# Fitting a nanobody to a surface of helix, strand and loop

How does a binder grip a surface where greasy side chains sit among charges and exposed backbone? It has to cover the hydrophobic groups while offering partners to the polar groups it takes away from water. That was the problem posed by our target, an unannotated protein from Actinomycetes, or possibly one domain of it.

The target sequence: MALGIIGSPELLFLDEPTTGFDPEARRSFWELIRTLKSEGTTILLTTHYLDEAQELADRVGVINNGKIIEIATPATLGGRNNAPAKVMWLENGISKELLTSNPTDEVIKLSKQFNGPIPELQVLRPNLEEIYLRMIGELK

The starting nanobody: QVQLVESGGGLVQAGGSLRLSCAASGFDLGLYIVYWYRQAPGKEREWVAAIYLLGGKLEYADSVKGRFTISRDNAKNTVYLQMNSLKPEDTAVYYCYVGRGGEYWGQGTQVTVSA

Predicted complex (target, then binder):
């Protein structure tokens, strides 16, 4: 949790600041945060919205069972920068997926199986929420 | 001092098995996602397998599903990659990787599968 620093007038603590915001209000708030950061304000923010942490944070701390288990950039948390991507598609009405570190090659291979567009093709990089869930496991 | 050390590589005939180890010192592997990667000569590093915290989820690249098994021994602070039914296309240097506030890669261990 955020703590105040005595004598630091450019320090801002935000506890769950977008709870209850509609999507447009959240994005407007995000732009305000980005502006304050660019002006040199130090911000400690808590959130249960992992997309918010991904969009705003320079560093993310993950707490599990009262302990900080990792502090990293959003891009590197839990090895995110080297985590495999997910390729998803429909094949004869059945959802298919695979994990790969080279989704371009996999999509090229896959495209050769279809005459025309690959049905429901998605290529997803893990977002921060997916990494967080991988970090804490299914037992949570 | 934080270190990851891979071991267990070697030369094996197609259809054979090897078990790779990734041993950590200076931190607890059980608190992190541990990834196995491999790199064949002239190719990009490619993801092979991952094990989540607490030994929960295990994930595999399609090319190794059913043949490779990742596991963890917390008492030894070590993650294993059991490789069965090896094929010549599995020939590569195998690396373990942990994203612990930065990138931590082992030095790699060579696996060579002869036809």

Every structure and every effect on binding here was computed, not measured. Residues are numbered sequentially along each chain, and each mutant was compared with the parent sequence, meaning the best design up to that point.

## I33T

With I33T, in CDR1, computed binding went down. The isoleucine had rested against R134 and M135 on a target helix. Threonine is smaller and more polar, so it probably covered those long side chains less well, although the mutant could not be placed reliably.

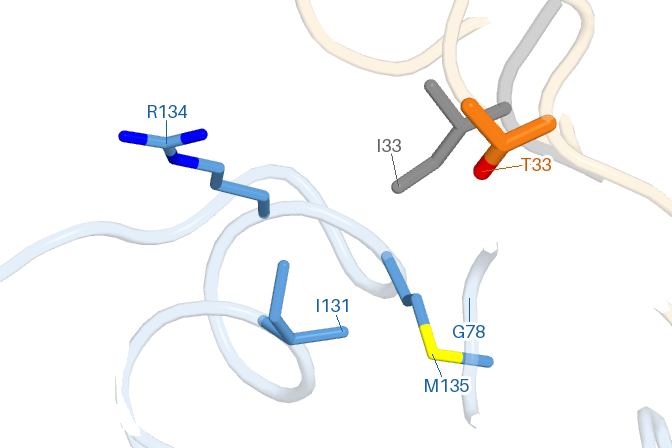
The I33T swap, with the old side chain in gray, the new one in orange, and target residues G78, I131, R134 and M135 in blue. Each close-up shows one of several predicted models, with close polar atoms joined by dashes; the text goes by what most predictions agree on, which may be fewer bonds.

## G99K

G99K, in CDR3, came out behind in the prediction. The glycine had only grazed target E70, G78 and G79. No dependable binding geometry emerged for the mutant, but a long, charged lysine may have lacked room there.

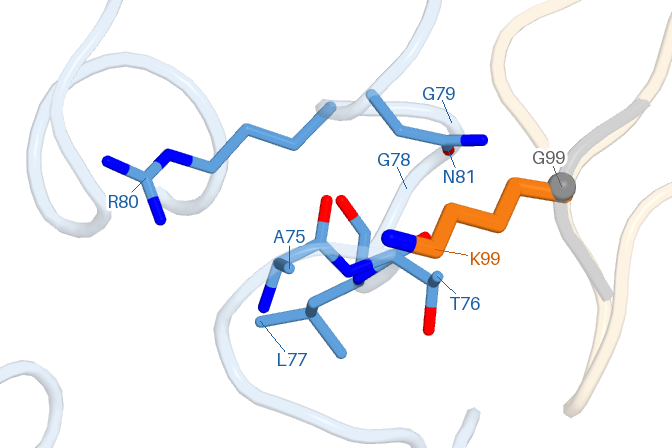
G99K laid onto the parent's pose, near target G78, G79, R80 and N81.

## Y35H + E59Y

The predicted effect of Y35H + E59Y was strongly negative. In CDR1, Y35 had hydrogen-bonded to the backbone of target G78 and leaned on A83 and P84, while E59 in CDR2 had met target L99. A shorter histidine might miss that bond, but with two swaps and an uncertain structure, neither could be singled out.

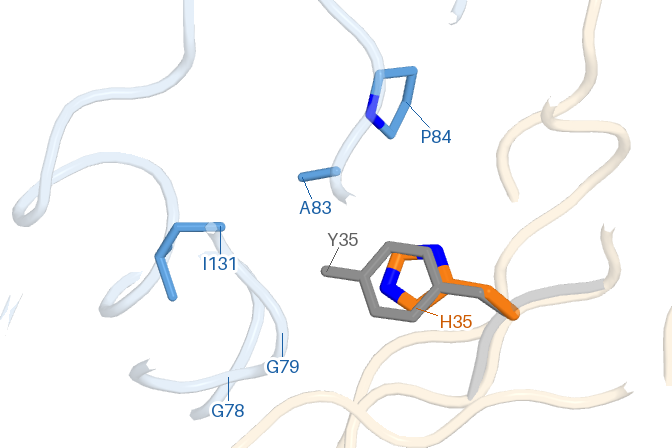
Y35H overlaid on the parent's pose, beside target G78, A83 and P84.

## I33Y + G101H

I33Y + G101H was expected to reduce affinity. Rings replaced both the isoleucine against the target helix and the CDR3 glycine whose backbone had bonded to target E70. Crowding was plausible at either site, though the new contacts remained unresolved.

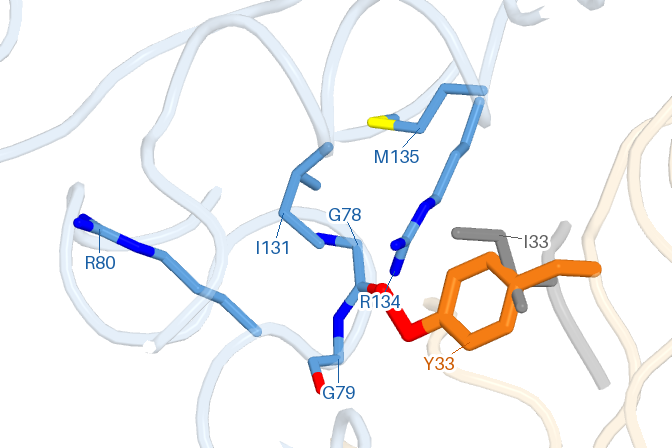
I33Y among target G78, G79, I131, R134 and M135.

## G101Y + E103S

Computed binding fell for G101Y + E103S, both in CDR3. Binder E103 had hydrogen-bonded to target N81 and N82, which serine may be too short to reach, and tyrosine could have disturbed the backbone bond to target E70. Without a trustworthy pose, both ideas stayed conjecture.

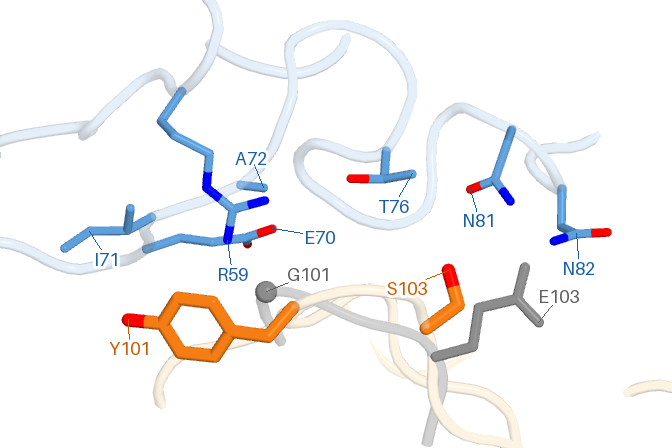
G101Y + E103S, with target residues including E70, N81 and N82.

## L53A + R100Y

L53A + R100Y came out far ahead in the prediction and became the parent sequence. In CDR2, L53 had lain against target M135; alanine kept that contact and added a backbone-to-backbone hydrogen bond with target R134. Nearby, binder Y52 now reached target L139, and binder K57 made a backbone bond with L139 and touched K140.

Perhaps the smaller side chain let CDR2 settle against the end of the helix. In CDR3, R100 had brushed target E70, and tyrosine merely brushed I69 and E70, but this mutant alone could not divide the credit.

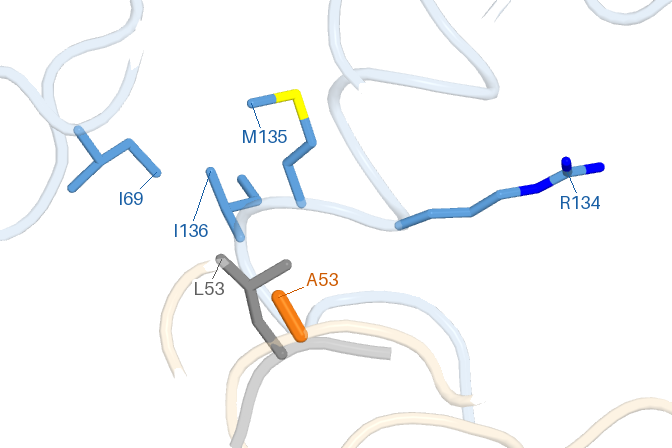
L53A beside target I69, R134, M135 and I136.

## Y32L + G101T

Y32L + G101T left computed binding about level and was not kept. In CDR1, leucine still touched target E70 but gave up the tyrosine's packing and hydrogen bond with I69. T101 lost the backbone bond to target E70, and the bonds from binder K57 to L139 and binder Y97 to N81 also went. A new bond from the binder's Y100 backbone to target T76 may have partly compensated.

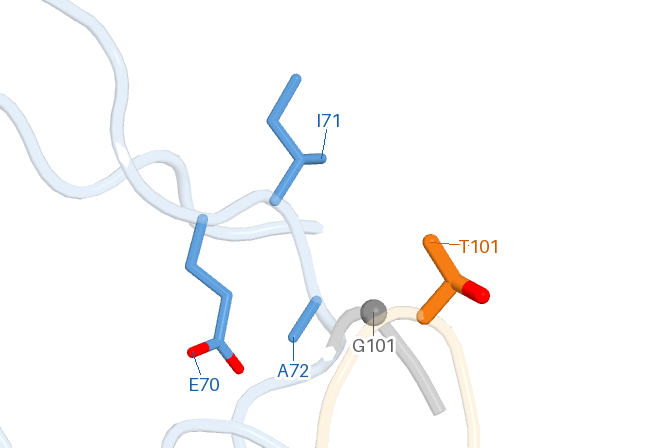
G101T next to target E70, I71 and A72.

## G56Q + Y100R

For G56Q + Y100R, computed binding dropped sharply. Where the CDR2 glycine had skimmed target L139, glutamine bonded to the backbone of R134 and met G137. Yet binder A53 and K57 both lost their backbone bonds, suggesting a displaced loop. The restored arginine hardly touched target E70, and its share of the loss was unknown.

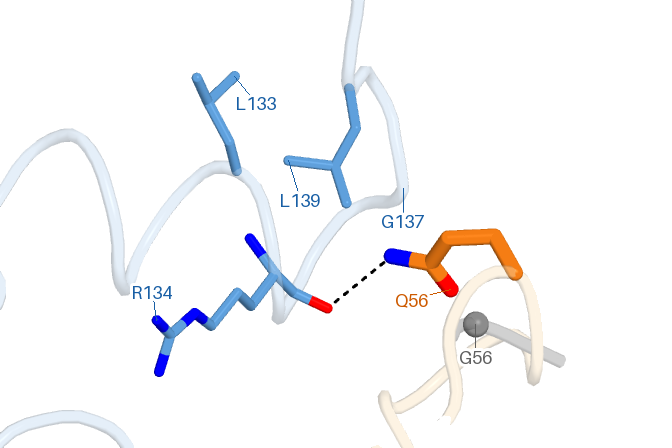
G56Q with target L133, R134, G137 and L139.

## G55R

G55R had a negative predicted effect. This CDR2 glycine had made no lasting contact, whereas arginine hydrogen-bonded to the backbone of target G137. However, binder K57 lost its bond to target L139, perhaps because the loop's shape relied on glycine's flexibility.

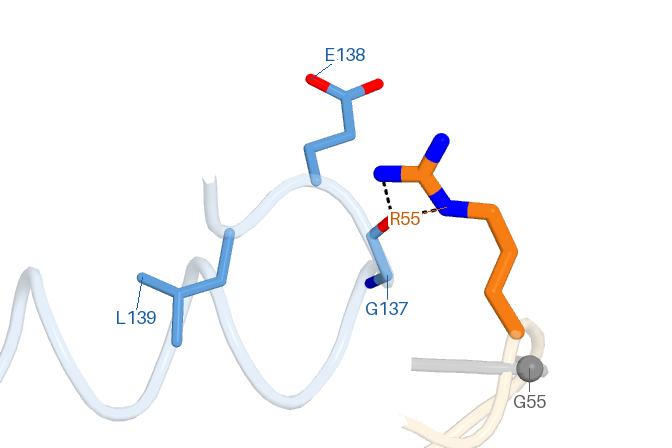
G55R near target G137, E138 and L139.

## L54I

L54I, also in CDR2, finished behind in the prediction. Both isomers contacted target I136, and isoleucine added backbone bonds to M135 and G137. Meanwhile, binder K57 and G101 lost theirs to target L139 and E70. Branching closer to the backbone may have improved the local fit at the expense of the wider one.

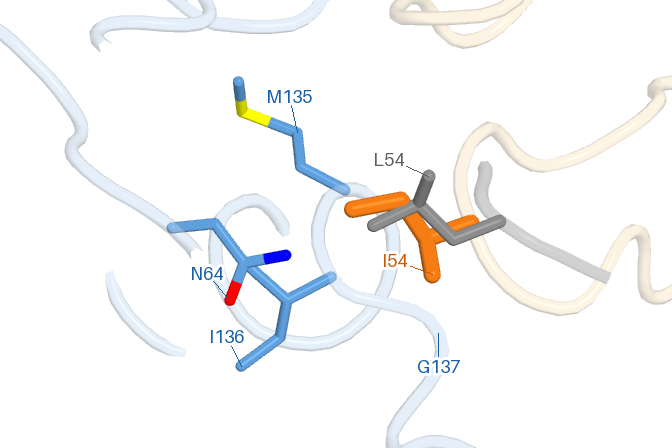
L54I among target N64, M135, I136 and G137.

## K57P

The CDR2 swap K57P was expected to lower affinity. Lysine had engaged target L139 and K140, but proline, which has no backbone NH and restricts the chain, held neither. Binder L54 gained a contact with target G137, while binder I33, Y52 and A53 each lost an interaction, so the disturbance apparently spread.

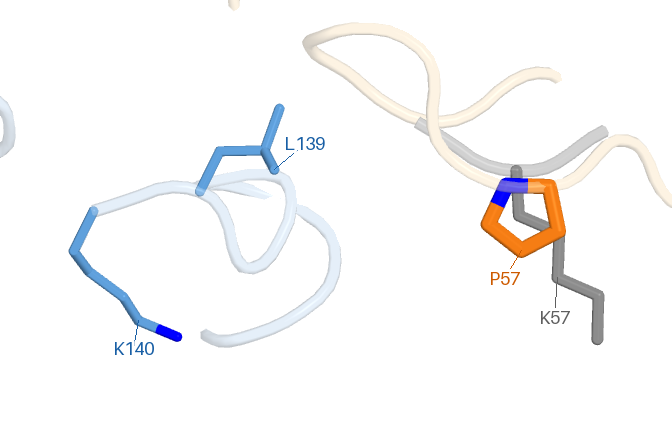
K57P beside target L139 and K140.

## Y32W + Y52F

Computed binding went down steeply with Y32W + Y52F. Tryptophan kept the packing against target I69 and E70 and reached M135, but lost the bond to I69. Phenylalanine, lacking the hydroxyl, stayed against target R134 without a hydrogen bond and let go of L139, as did binder K57. The missing Y52 hydroxyl was a reasonable suspect, though never tested alone.

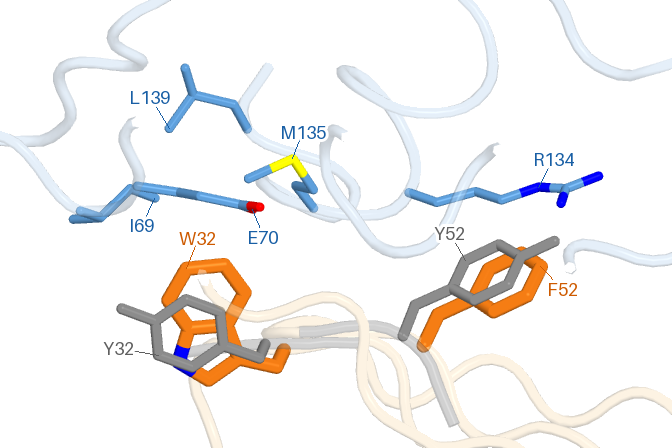
Y32W + Y52F with target I69, E70, R134, M135 and L139.

## Y32S

The predicted effect of Y32S was positive, and this mutant became the parent sequence. Tyrosine had bonded to the backbone of target I69 and lain against I69 and E70; serine made no persistent contact at all. The contacts did not explain the gain, but the ring was evidently dispensable.

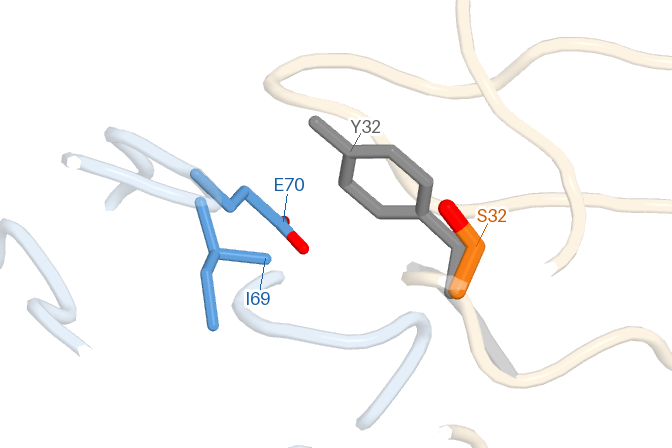
Y32S next to target I69 and E70.

## L54F + Y97D

L54F + Y97D fell far behind in the prediction. Binder L54 had contacted target I136, and Y97 in CDR3 had covered target G79 and N82 while hydrogen-bonding to N82. The mutant had no reliable pose. Aspartate may have left a charge poorly solvated, or phenylalanine may have been too bulky.

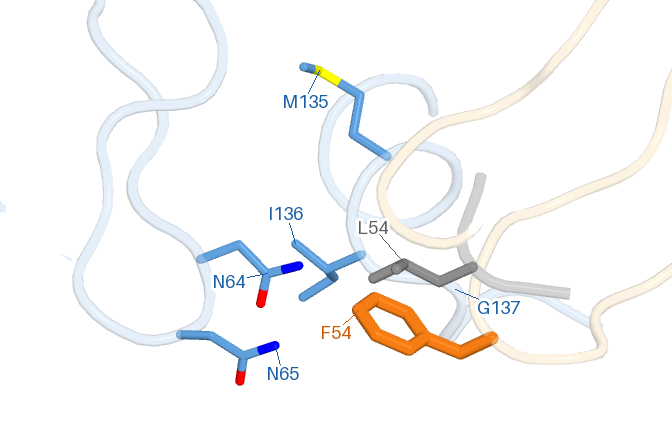
L54F among target N64, N65, M135, I136 and G137.

## L31Y + E103D

L31Y + E103D was expected to enhance affinity, and both swaps were carried forward. In CDR1, leucine had only glanced off target I69 and M135, whereas tyrosine settled onto I69. The shorter D103 kept the bond to target N81 but not N82, and binder Y100 now rested on target E70. Better coverage of that strand could explain the gain, though neither swap was isolated.

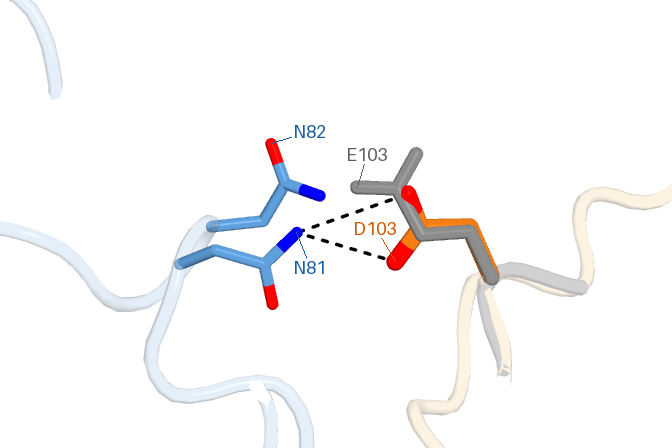
E103D beside target N81 and N82.

## A53L

With the reversion A53L, computed binding went down. Leucine touched target M135 and L139, but the backbone bond to R134 disappeared, and binder Y52 and L54 came away from target L139 and I136. This single swap supported the idea that a small residue here helped seat CDR2.

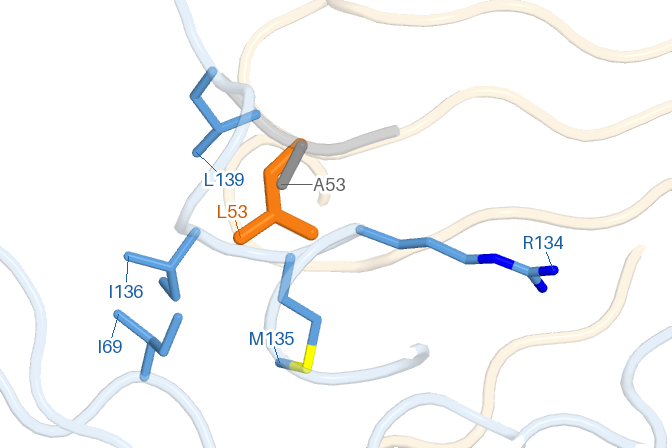
A53L with target I69, R134, M135, I136 and L139.

## What this target wants from a binder

The best design carried L31Y + Y32S + L53A + R100Y + E103D. It came out far ahead of the start in the prediction, with a confidently modelled interface.

Its sequence: QVQLVESGGGLVQAGGSLRLSCAASGFDLGYSIVYWYRQAPGKEREWVAAIYALGGKLEYADSVKGRFTISRDNAKNTVYLQMNSLKPEDTAVYYCYVGYGGDYWGQGTQVTVSA

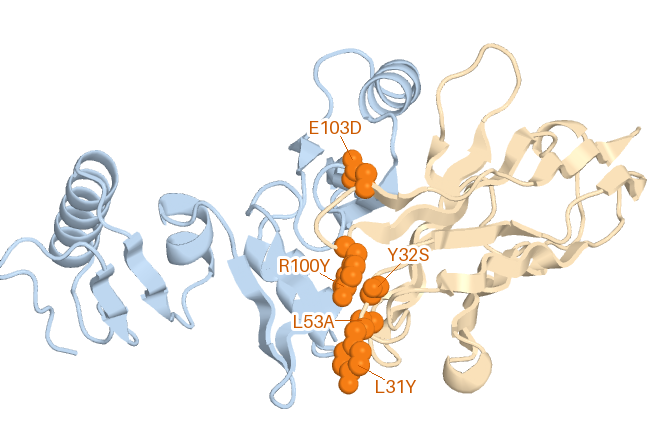
The whole final complex, with the target in pale blue, the binder in pale orange, and side chains that differ from the start as orange spheres.

Against the target's R134–I136 stretch, the predictions favored compact hydrophobic side chains and a close backbone fit. Single swaps supported isoleucine over threonine at binder position 33, alanine over leucine at 53, and leucine over isoleucine at 54, with Y52 alongside bonding to target R134. Near target I69 and E70, the favored design had tyrosines at 31 and 100, a small serine at 32, and a backbone bond from G101.

The target's G78–P84 loop was met by hydrogen-bonding tyrosines at binder positions 35, 37 and 97 and an acid at 103. Binder W47, E59 and D62 covered the region around target L98 and L99, although none was tested alone.

The predictions disfavored long cationic residues in place of binder G55 or G99, proline at 57, and paired swaps that removed Y35, Y52 or Y97. They also warned against simply adding hydrogen bonds, since several CDR2 mutants gained new ones, broke existing backbone bonds and came out behind.